User: The target is DNA polymerase V from Gammaproteobacteria. What sort of site does this 92-residue minibinder face?

Target sequence: MTLTQVLGRVRPSRIRVPFYACRVSAGFPSPADDFAEAALSLDELTEVRAPSTYLVRVGGDSMIERGIFNGDVLVVNRALDAVSGDVVIACIGGEFTVKEVSFRQGHPPMLVPANSKYQPIYLRDGEENDLFGVATYCLHKLRR

Starting binder: SDRVEIFGGEAALILYYWMVFQRLVENGGDPRAIREVIREIEERARTSRKHREFFEFVLRVMRRFLRGELGPREIRIVEEQFERLLHRLANQ

Predicted starting complex, target first:
């Protein structure tokens, strides 16, 4: 199945909890169908019910250049292996932080803020450090 | 510099449903949609032992909204109350 339409008879999605912030319909879907699809897409996109899924509220401004602001909610997946460029939640000396991770051969992993006011943090051997999980989505509320 | 609050399991669901409710209220408060959220929360609350207080709070607020008991001022008050509960929930 490539460019041909999936010829499965697709029954409409069941009506679910609506969440308009994550979906804007194209064309003219019915309000009920649009509403149900939006709710389903958010639940499926975030995997909010999965055991590996955590919601993390951001405090502070160390990631503003990545579009992550104070009060935002990150969807975090603890089952993912982090790769360079990922936004991660890390535990450093017993305290959690949000940073971008960078892996370079021959160097300890580096946690990079997305704000030039702050300095990178190296995850050195022999220190109590842990990568908690990888952020996959940022829920940023525009209307207060 | 960073303060991070982490919510897993039922705590994540409580925050998620609250965020959905806030959005629904901002978009006109469609009663059918809010009743669906209540139904989802009630299903989860039935088997919860650890987070009963938090589920009951969220349900109470949503039911009050459906009864027309929450104007803009009351909504701000319940939002402040929920914030205090969230801080307790995150430290669990």
């Amino acid at each position: 199945m490539t460019l041909t339409q999936v010829l499965g008879r697709v029954r409409p999605s069941r009506i679910r909890v609506p969440f308009y912030a994550c979906r804007v319909s194209a064309g003219f879907p019915s309000p009920a169908d649009d509403f149900a699809e939006a709710a389903l897409s958010l639940d499926e996109l975030t995997e909010v019910r999965a055991p590996s899924t955590y919601l993390v509220r951001v405090g502070g401004d160390s990631m503003i250049e990545r579009g992550i602001f104070n009060g935002d909610v990150l969807v975090v997946n603890r089952a993912l292996d982090a790769v360079s460029g990922d936004v991660v939640i890390a535990c450093i000396g017993g305290e959690f932080t949000v940073k971008e991770v960078s892996f370079r051969q021959g160097h300890p992993p580096m946690l990079v803020p997305a704000n030039s006011k702050y300095q990178p943090i190296y995850l050195r051997d022999g220190e109590e450090n842990d990568l908690f999980g990888v952020a996959t989505y940022c829920l940023h509320k525009l209307r207060r | 510099s960073d303060r991070v609050e982490i919510f897993g399991g039922e705590a994540a669901l409580i925050l998620y449903y609250w965020m959905v409710f806030q959005r629904l209220v901002e978009n006109g408060g469609d009663p059918r949609a809010i009743r669906e959220v209540i139904r989802e929360i009630e299903e989860r609350a039935r088997t919860s032992r650890k987070h009963r207080e938090f589920f009951e709070f969220v349900l109470r607020v949503m039911r009050r909204f459906l009864r027309g008991e929450l104007g803009p001022r009351e909504i701000r008050i319940v939002e402040e109350q929920f914030e205090r509960l969230l801080h307790r929930l995150a430290n669990q």

Advisor: The site combines an exposed strand edge, around target L55 to R57, with neighbouring hydrophobic side chains, loops and a short helical stretch. The binder lays its first strand along that edge and rests its first two helices nearby. All the structures and binding effects here are computed estimates, which only experiments could confirm.

User: What happens with D2K and F7G together?

Advisor: This design comes out far behind the start in the prediction, and cannot be placed reliably on the target. In the starting binder, loop residue D2 hydrogen-bonds to target S62 and T97 and forms a salt bridge with K99. Binder F7, on the first strand, pairs its backbone with target L55 and rests against it. Lysine probably brings repulsion, while glycine removes the ring and may loosen the strand, but their effects cannot be separated. Neither is kept.

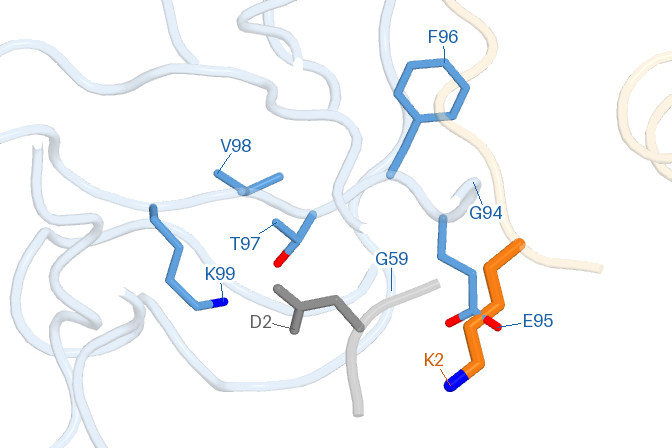
D2K is overlaid on the earlier pose near target T97 and K99, with the old side chain gray, the new one orange and target residues blue. These views use one predicted model apiece and draw its polar contacts as dashes; only those that persist from model to model count as bonds in the text.

User: How about V4I, in the binder's first strand?

Advisor: It is predicted to bind more tightly. Valine touches target V56, F96 and T97, whereas isoleucine touches F96, T97 and V98. Both are branched side chains that suit a strand, and the extra carbon plausibly fills this hydrophobic spot better. Binder Y16 also gains a hydrogen bond to the backbone of target D43. This becomes the working design.

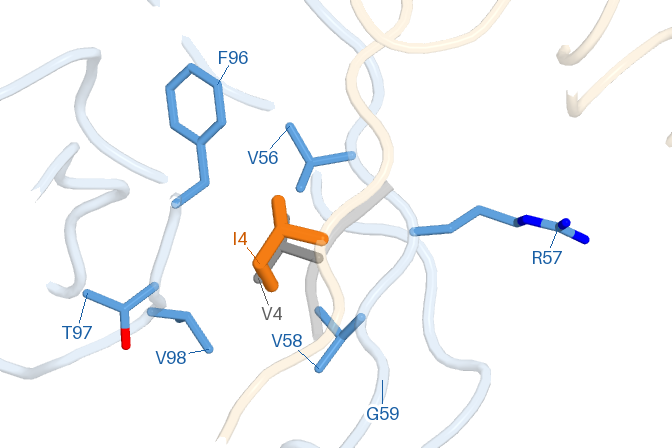
V4I is shown among target V56, F96, T97 and V98.

User: What does V20M do in the first helix?

Advisor: The prediction is essentially unchanged. Valine has no consistent partner on the target, while the longer methionine reaches target I15. That contact apparently adds little, so the working design keeps V20.

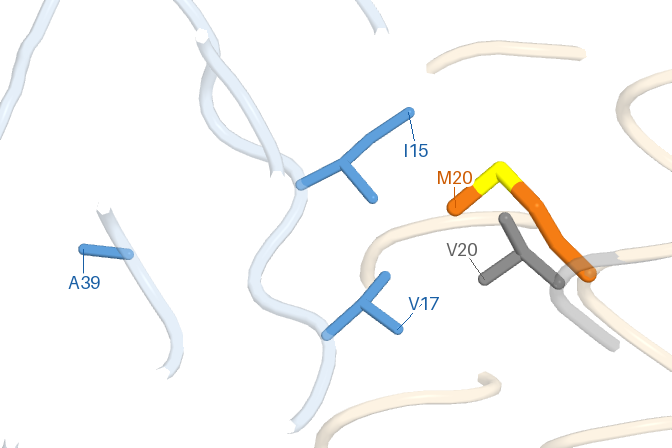
V20M appears with target I15, V17 and A39.

User: And L86H, in the fourth helix?

Advisor: That design is predicted to bind more weakly. Leucine only grazes target R57, histidine makes no lasting contact, and binder L15 gains contact with target V73. These small changes do not explain the loss, though the more polar histidine might disturb the binder's own packing. L86 stays.

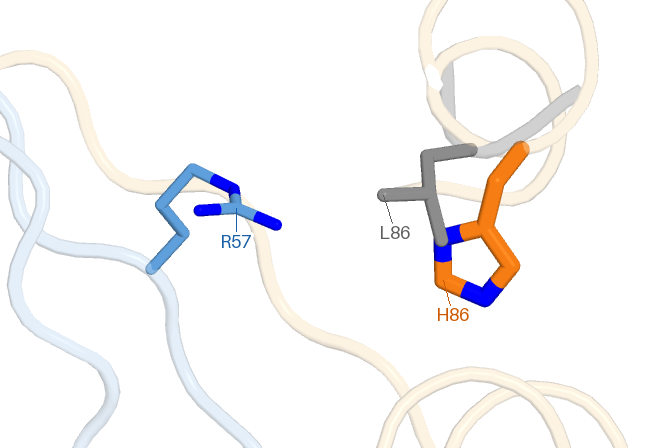
L86H is drawn with target R57.

User: Does L13F, in the first helix, change anything?

Advisor: It comes out level with the working design in the prediction. Leucine and phenylalanine both lie against target V48 and R49, so the ring seems to do the same hydrophobic job without finding a new partner. It is not carried forward.

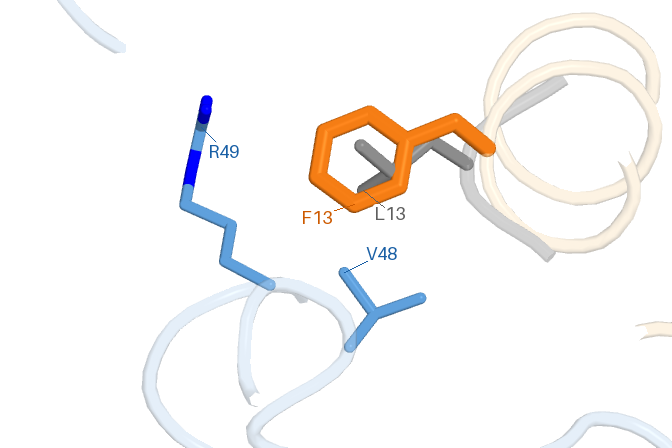
L13F is shown beside target V48 and R49.

User: What about L15F with N27L?

Advisor: Predicted binding stays about the same. In the first helix, binder L15 contacts target L55, and phenylalanine extends that to V73. Further along, N27 has no regular partner, while leucine meets target F35. Meanwhile binder M19 loses contact with target L139. The new hydrophobic contacts bring no net benefit, and the pair is set aside.

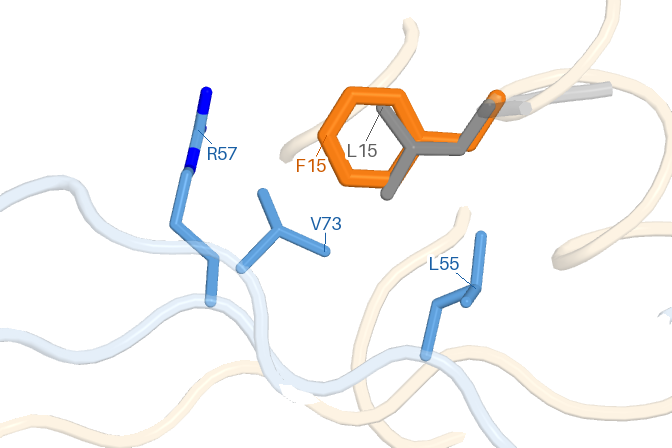
L15F appears with target L55, R57 and V73.

User: And N27L alone?

Advisor: This is also a tie in the prediction. Leucine again reaches target F35, which asparagine does not engage. Taken with the paired design, this suggests that both substitutions are roughly neutral. The working design still carries only V4I.

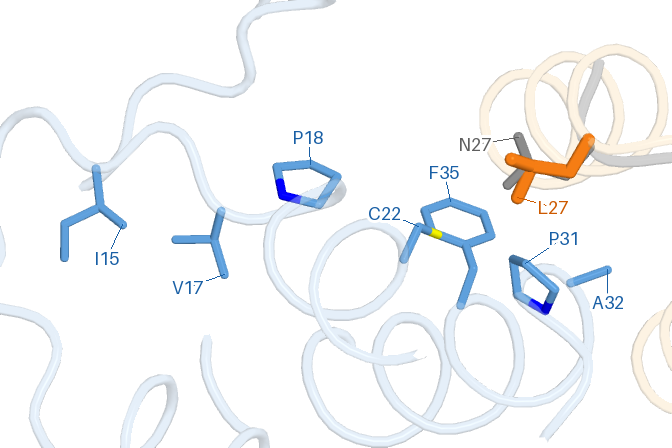
N27L is shown with target residues including P31, A32 and F35.

User: How do I4R and E83D fare together?

Advisor: They come out far behind in the prediction, with no dependable bound arrangement. Arginine puts a long, charged side chain where binder I4 nestles against target F96, T97 and V98. In the fourth helix, aspartate shortens the acid that forms a salt bridge with target R57. Either could be damaging, and this design does not tell them apart. Both are dropped.

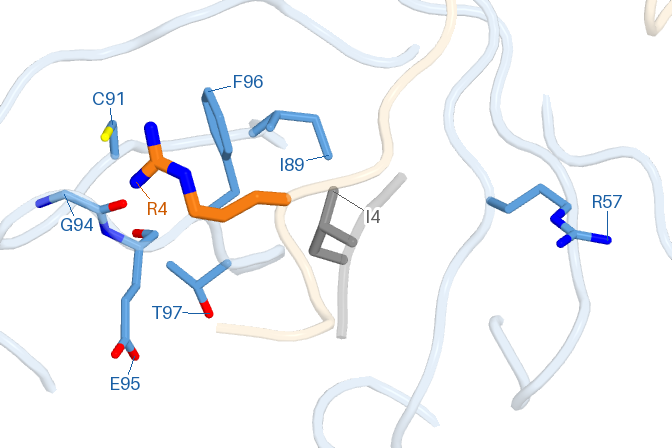
I4R is overlaid on the earlier pose near target I89, F96 and T97.

User: What does R32Q do in the second helix?

Advisor: It makes no appreciable difference to predicted binding. Neither arginine nor glutamine holds a contact with the target, which probably explains why removing the charge matters so little. R32 remains.

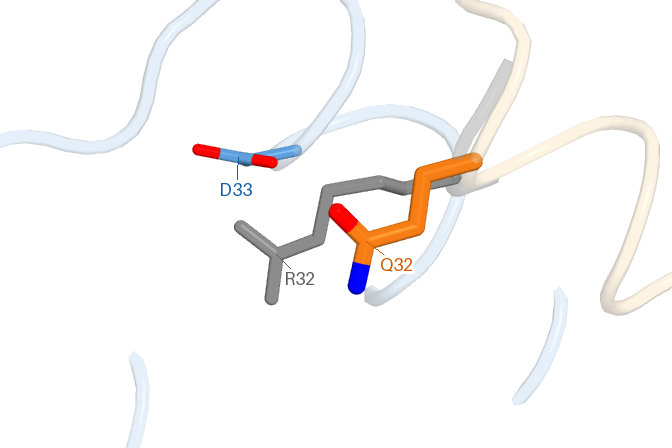
R32Q is drawn with target D33.

User: And K50R, in a binder loop?

Advisor: The two designs are about even in the prediction. The substitution preserves the positive charge, and neither side chain engages the target, so the working design stays as it is.

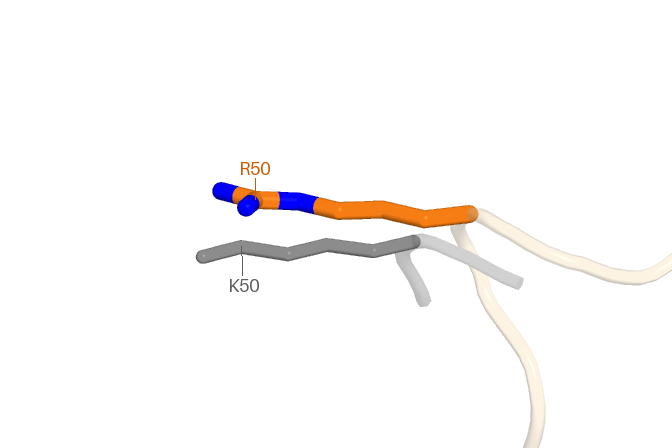
K50R is shown with no target residue near enough to draw.

User: What happens with M19L and V20E, neighbours in the first helix?

Advisor: This design is predicted to bind much more tightly. Binder M19 lies against target V73 and L139, whereas leucine meets target F19 in a shifted pose. Binder E20 brushes target L42, where valine has no consistent contact, and binder E26 gains contact with target P18. In exchange, binder A12 leaves target L55, and binder Y16 and Y17 lose their hydrogen bonds to the target's D43 backbone and R49, respectively.

The helix may sit better overall, but these contacts do not readily explain so large a gain, and neither substitution can take the credit alone. Both join V4I in the working design.

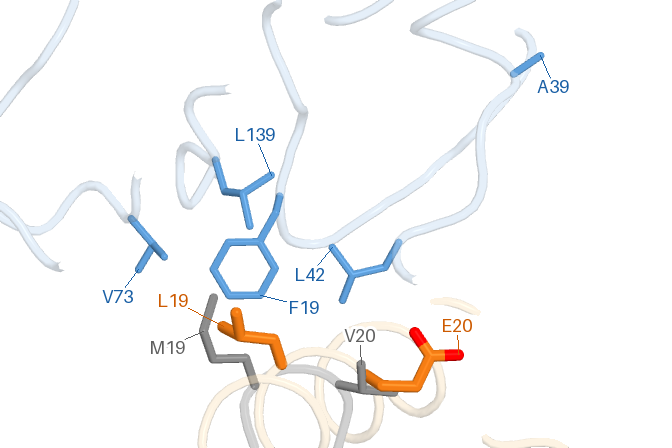
M19L and V20E appear with target F19, L42, V73 and L139.

User: How does I4F compare with that?

Advisor: It falls far behind in the prediction. The ring keeps isoleucine's contacts with target F96, T97 and V98 and adds V56, V58 and G59. However, binder D2 loses its packing against target T97 and its hydrogen bond to the V98 backbone, and binder R3 no longer rests against target G59. The bulkier side chain probably pries up the start of the strand. Gains elsewhere, including a salt bridge from binder E26 to target K141, do not compensate, and I4 stays.

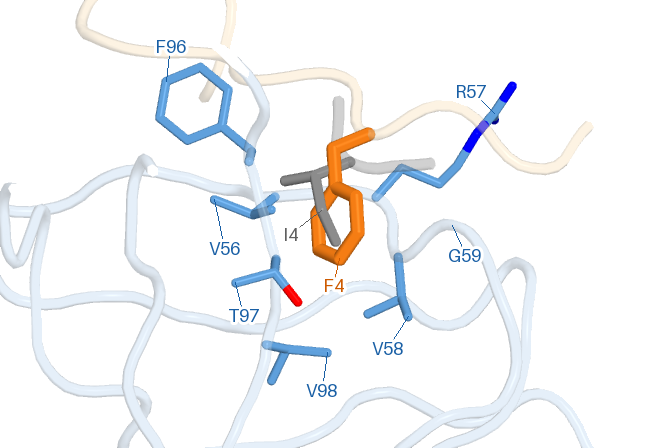
I4F is shown among target V56 to G59 and F96 to V98.

User: What about E40Y, in the second helix?

Advisor: It is predicted to bind much more weakly. Glutamate forms a salt bridge with target R49, while tyrosine only skims target R16. The pose moves, bringing binder I4 to target V58, binder L19 to target V73, and binder E20 to target P18 in place of E26. Trading a charge pair for a bulky neutral ring is a likely cause of the drop. E40 is retained.

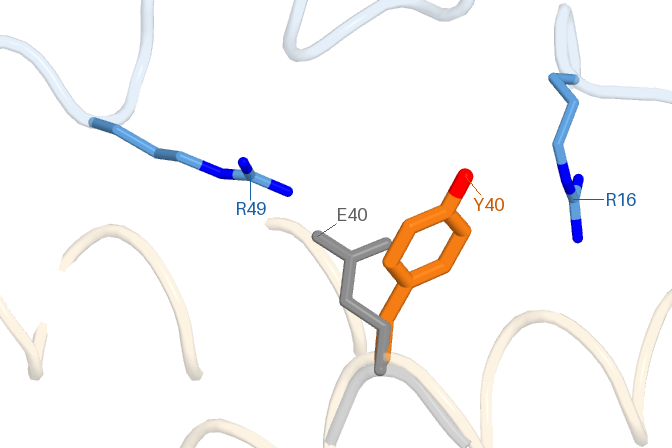
E40Y is shown with target R16 and R49, with the old binder overlaid on the new pose.

User: And R44D, a turn further along that helix?

Advisor: This one comes out ahead in the prediction. Binder R44 puts a positive charge close to target R49, and aspartate turns that likely repulsion into a salt bridge. The pose adjusts as well. Binder Y16 moves from target L42 and D43 to lie against and hydrogen-bond with target E44, binder A12 regains target L55, and binder L19 leaves target F19. Better charge matching is the simplest reading, and R44D enters the working design.

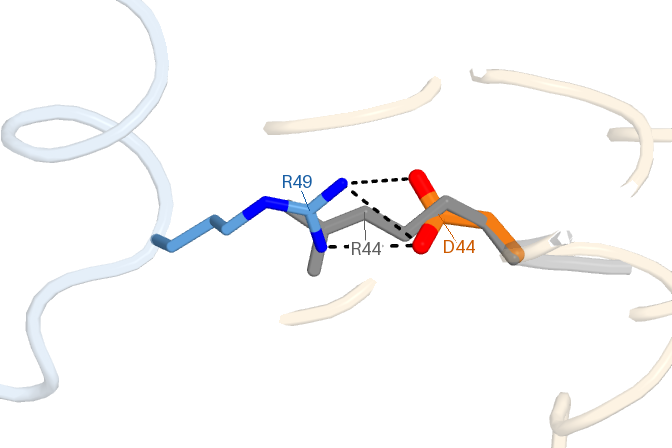
R44D is shown with target R49, with the old binder overlaid on the new pose.

User: What do R23S and E40A do together?

Advisor: The pair is predicted to bind more weakly. Binder R23, in the first helix, makes a salt bridge with target E37 and a hydrogen bond to the A39 backbone, while serine touches target I15 instead. Binder E40 lies against target L40 and L45 and pairs with R49, whereas alanine just reaches target R14. The binder shifts, and its Y16 trades target E44 and L45 for L42 and the D43 backbone. Neither substitution is kept.

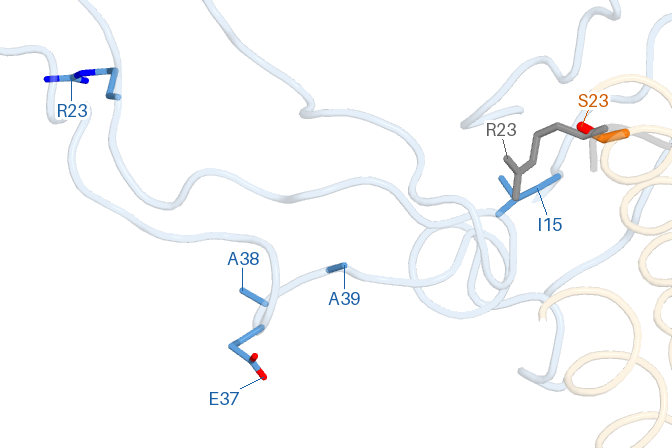
R23S, from the paired design, appears with target I15, E37 and A39.

User: What about R23S by itself?

Advisor: It also comes out behind in the prediction. Serine is too short to replace arginine's links to target E37 and A39, has no charge, and only grazes target I15. The pose shifts and binder Y16 makes the same trade. Losing R23 is therefore enough for a setback, and the arginine stays. E40A adds no clear cost in the pair, perhaps because binder D44 can also partner target R49.

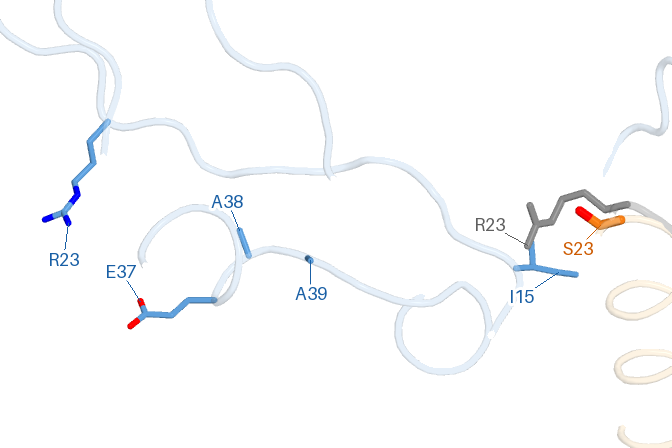
R23S alone is drawn with target I15, E37 and A39.

User: How does V37I fare in the second helix?

Advisor: Predicted binding hardly moves. Both side chains rest against target L40, so the extra carbon finds no new partner, and binder R23 loses its hydrogen bond to the backbone of target A39. The working design keeps valine.

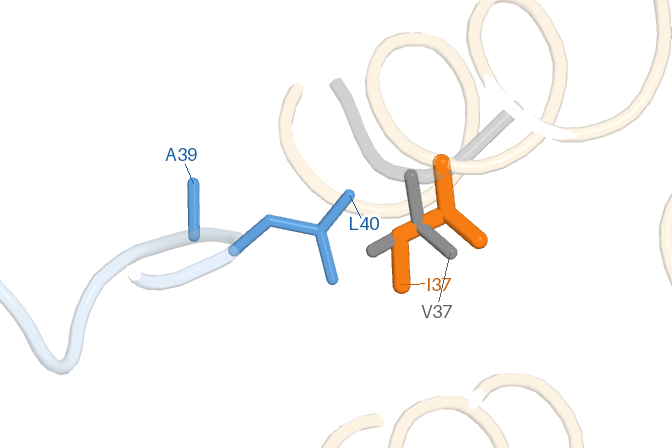
V37I is shown beside target A39 and L40.

User: What does L15W do?

Advisor: Tryptophan puts the design behind in the prediction. It keeps leucine's contacts with target L55 and V73 and adds V56 and R57. But binder L19 loses target V73, and hydrogen bonds disappear between binder Y16 and target E44 and between binder R23 and target A39. Since phenylalanine appears tolerated here in an earlier design, the still larger ring may exceed the room under the helix. L15 stays.

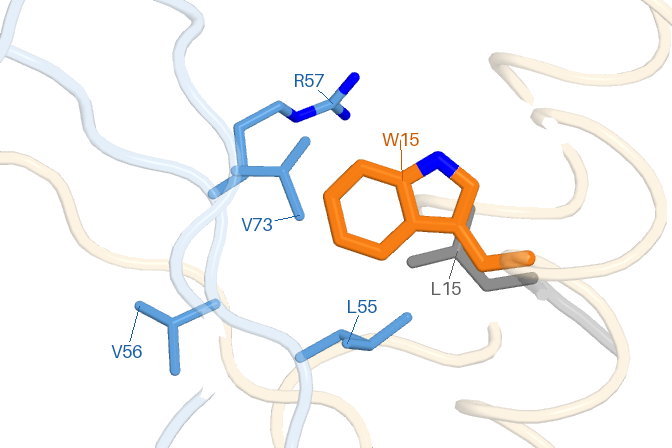
L15W appears with target L55, V56, R57 and V73.

User: And Y16R, next to it?

Advisor: That design is predicted to bind more weakly. Tyrosine lies among target L40, E44, L45, V48 and L139 and hydrogen-bonds to E44. Arginine instead forms a salt bridge with target D43 in a shifted pose, where binder L15 and L19 lose target V73 and binder Y17 loses target L45. Even with binder E26 now pairing with target K141, charge attraction seems a poor replacement for the ring's packing. Y16 is kept.

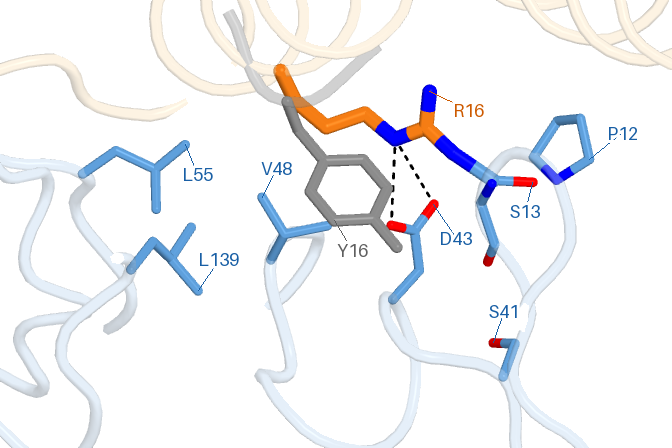
Y16R is shown with target residues including D43, V48, L55 and L139.

User: Which design is best overall, and what does this target want from a binder?

Advisor: The best carries V4I, M19L, V20E and R44D. It is predicted to bind much more tightly than the start, with a confidently modelled interface.

Its sequence is: SDRIEIFGGEAALILYYWLEFQRLVENGGDPRAIREVIREIEEDARTSRKHREFFEFVLRVMRRFLRGELGPREIRIVEEQFERLLHRLANQ

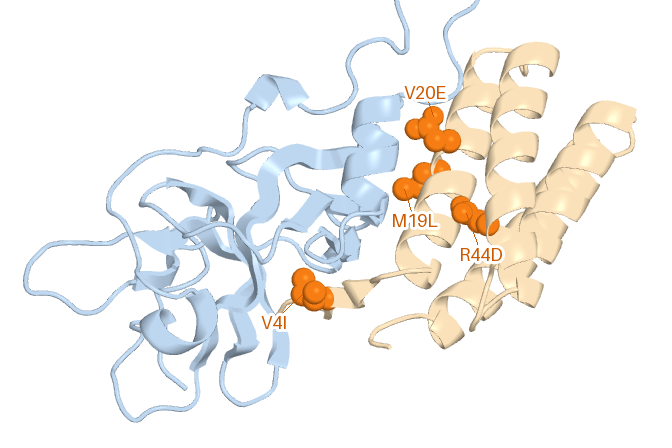
The whole final complex is shown with the target pale blue, the binder pale orange and the side chains that differ from the start as orange spheres.

The predictions favor a binder strand whose R3, E5 and F7 pair through their backbones with target G59, R57 and L55. Its I4 and I6 cover the hydrophobic surface around target F96, and isoleucine suits position 4 better than valine or phenylalanine.

On the binder's first helix, they favor moderate hydrophobic bulk at 15, a tyrosine at 16 that both packs and hydrogen-bonds, and an arginine at 23 that reaches target E37. Binder L19 and E20 are supported as a pair, although E20 ends up near the like charge of target E44.

Acidic side chains face the target's positive charges: binder E40 and D44 meet target R49, binder D2 meets target K99, and binder E5 and E83 meet target R57. Only the acids facing R49 have support from single substitutions.

The predictions argue against oversized rings such as binder F4, W15 and Y40, a positive charge at 44, arginine at 16, serine at 23 and histidine at 86. Added hydrophobic contacts from binder M20 or L27 bring no evident gain, and extra bulk tends to lose out when it displaces the contacts around it.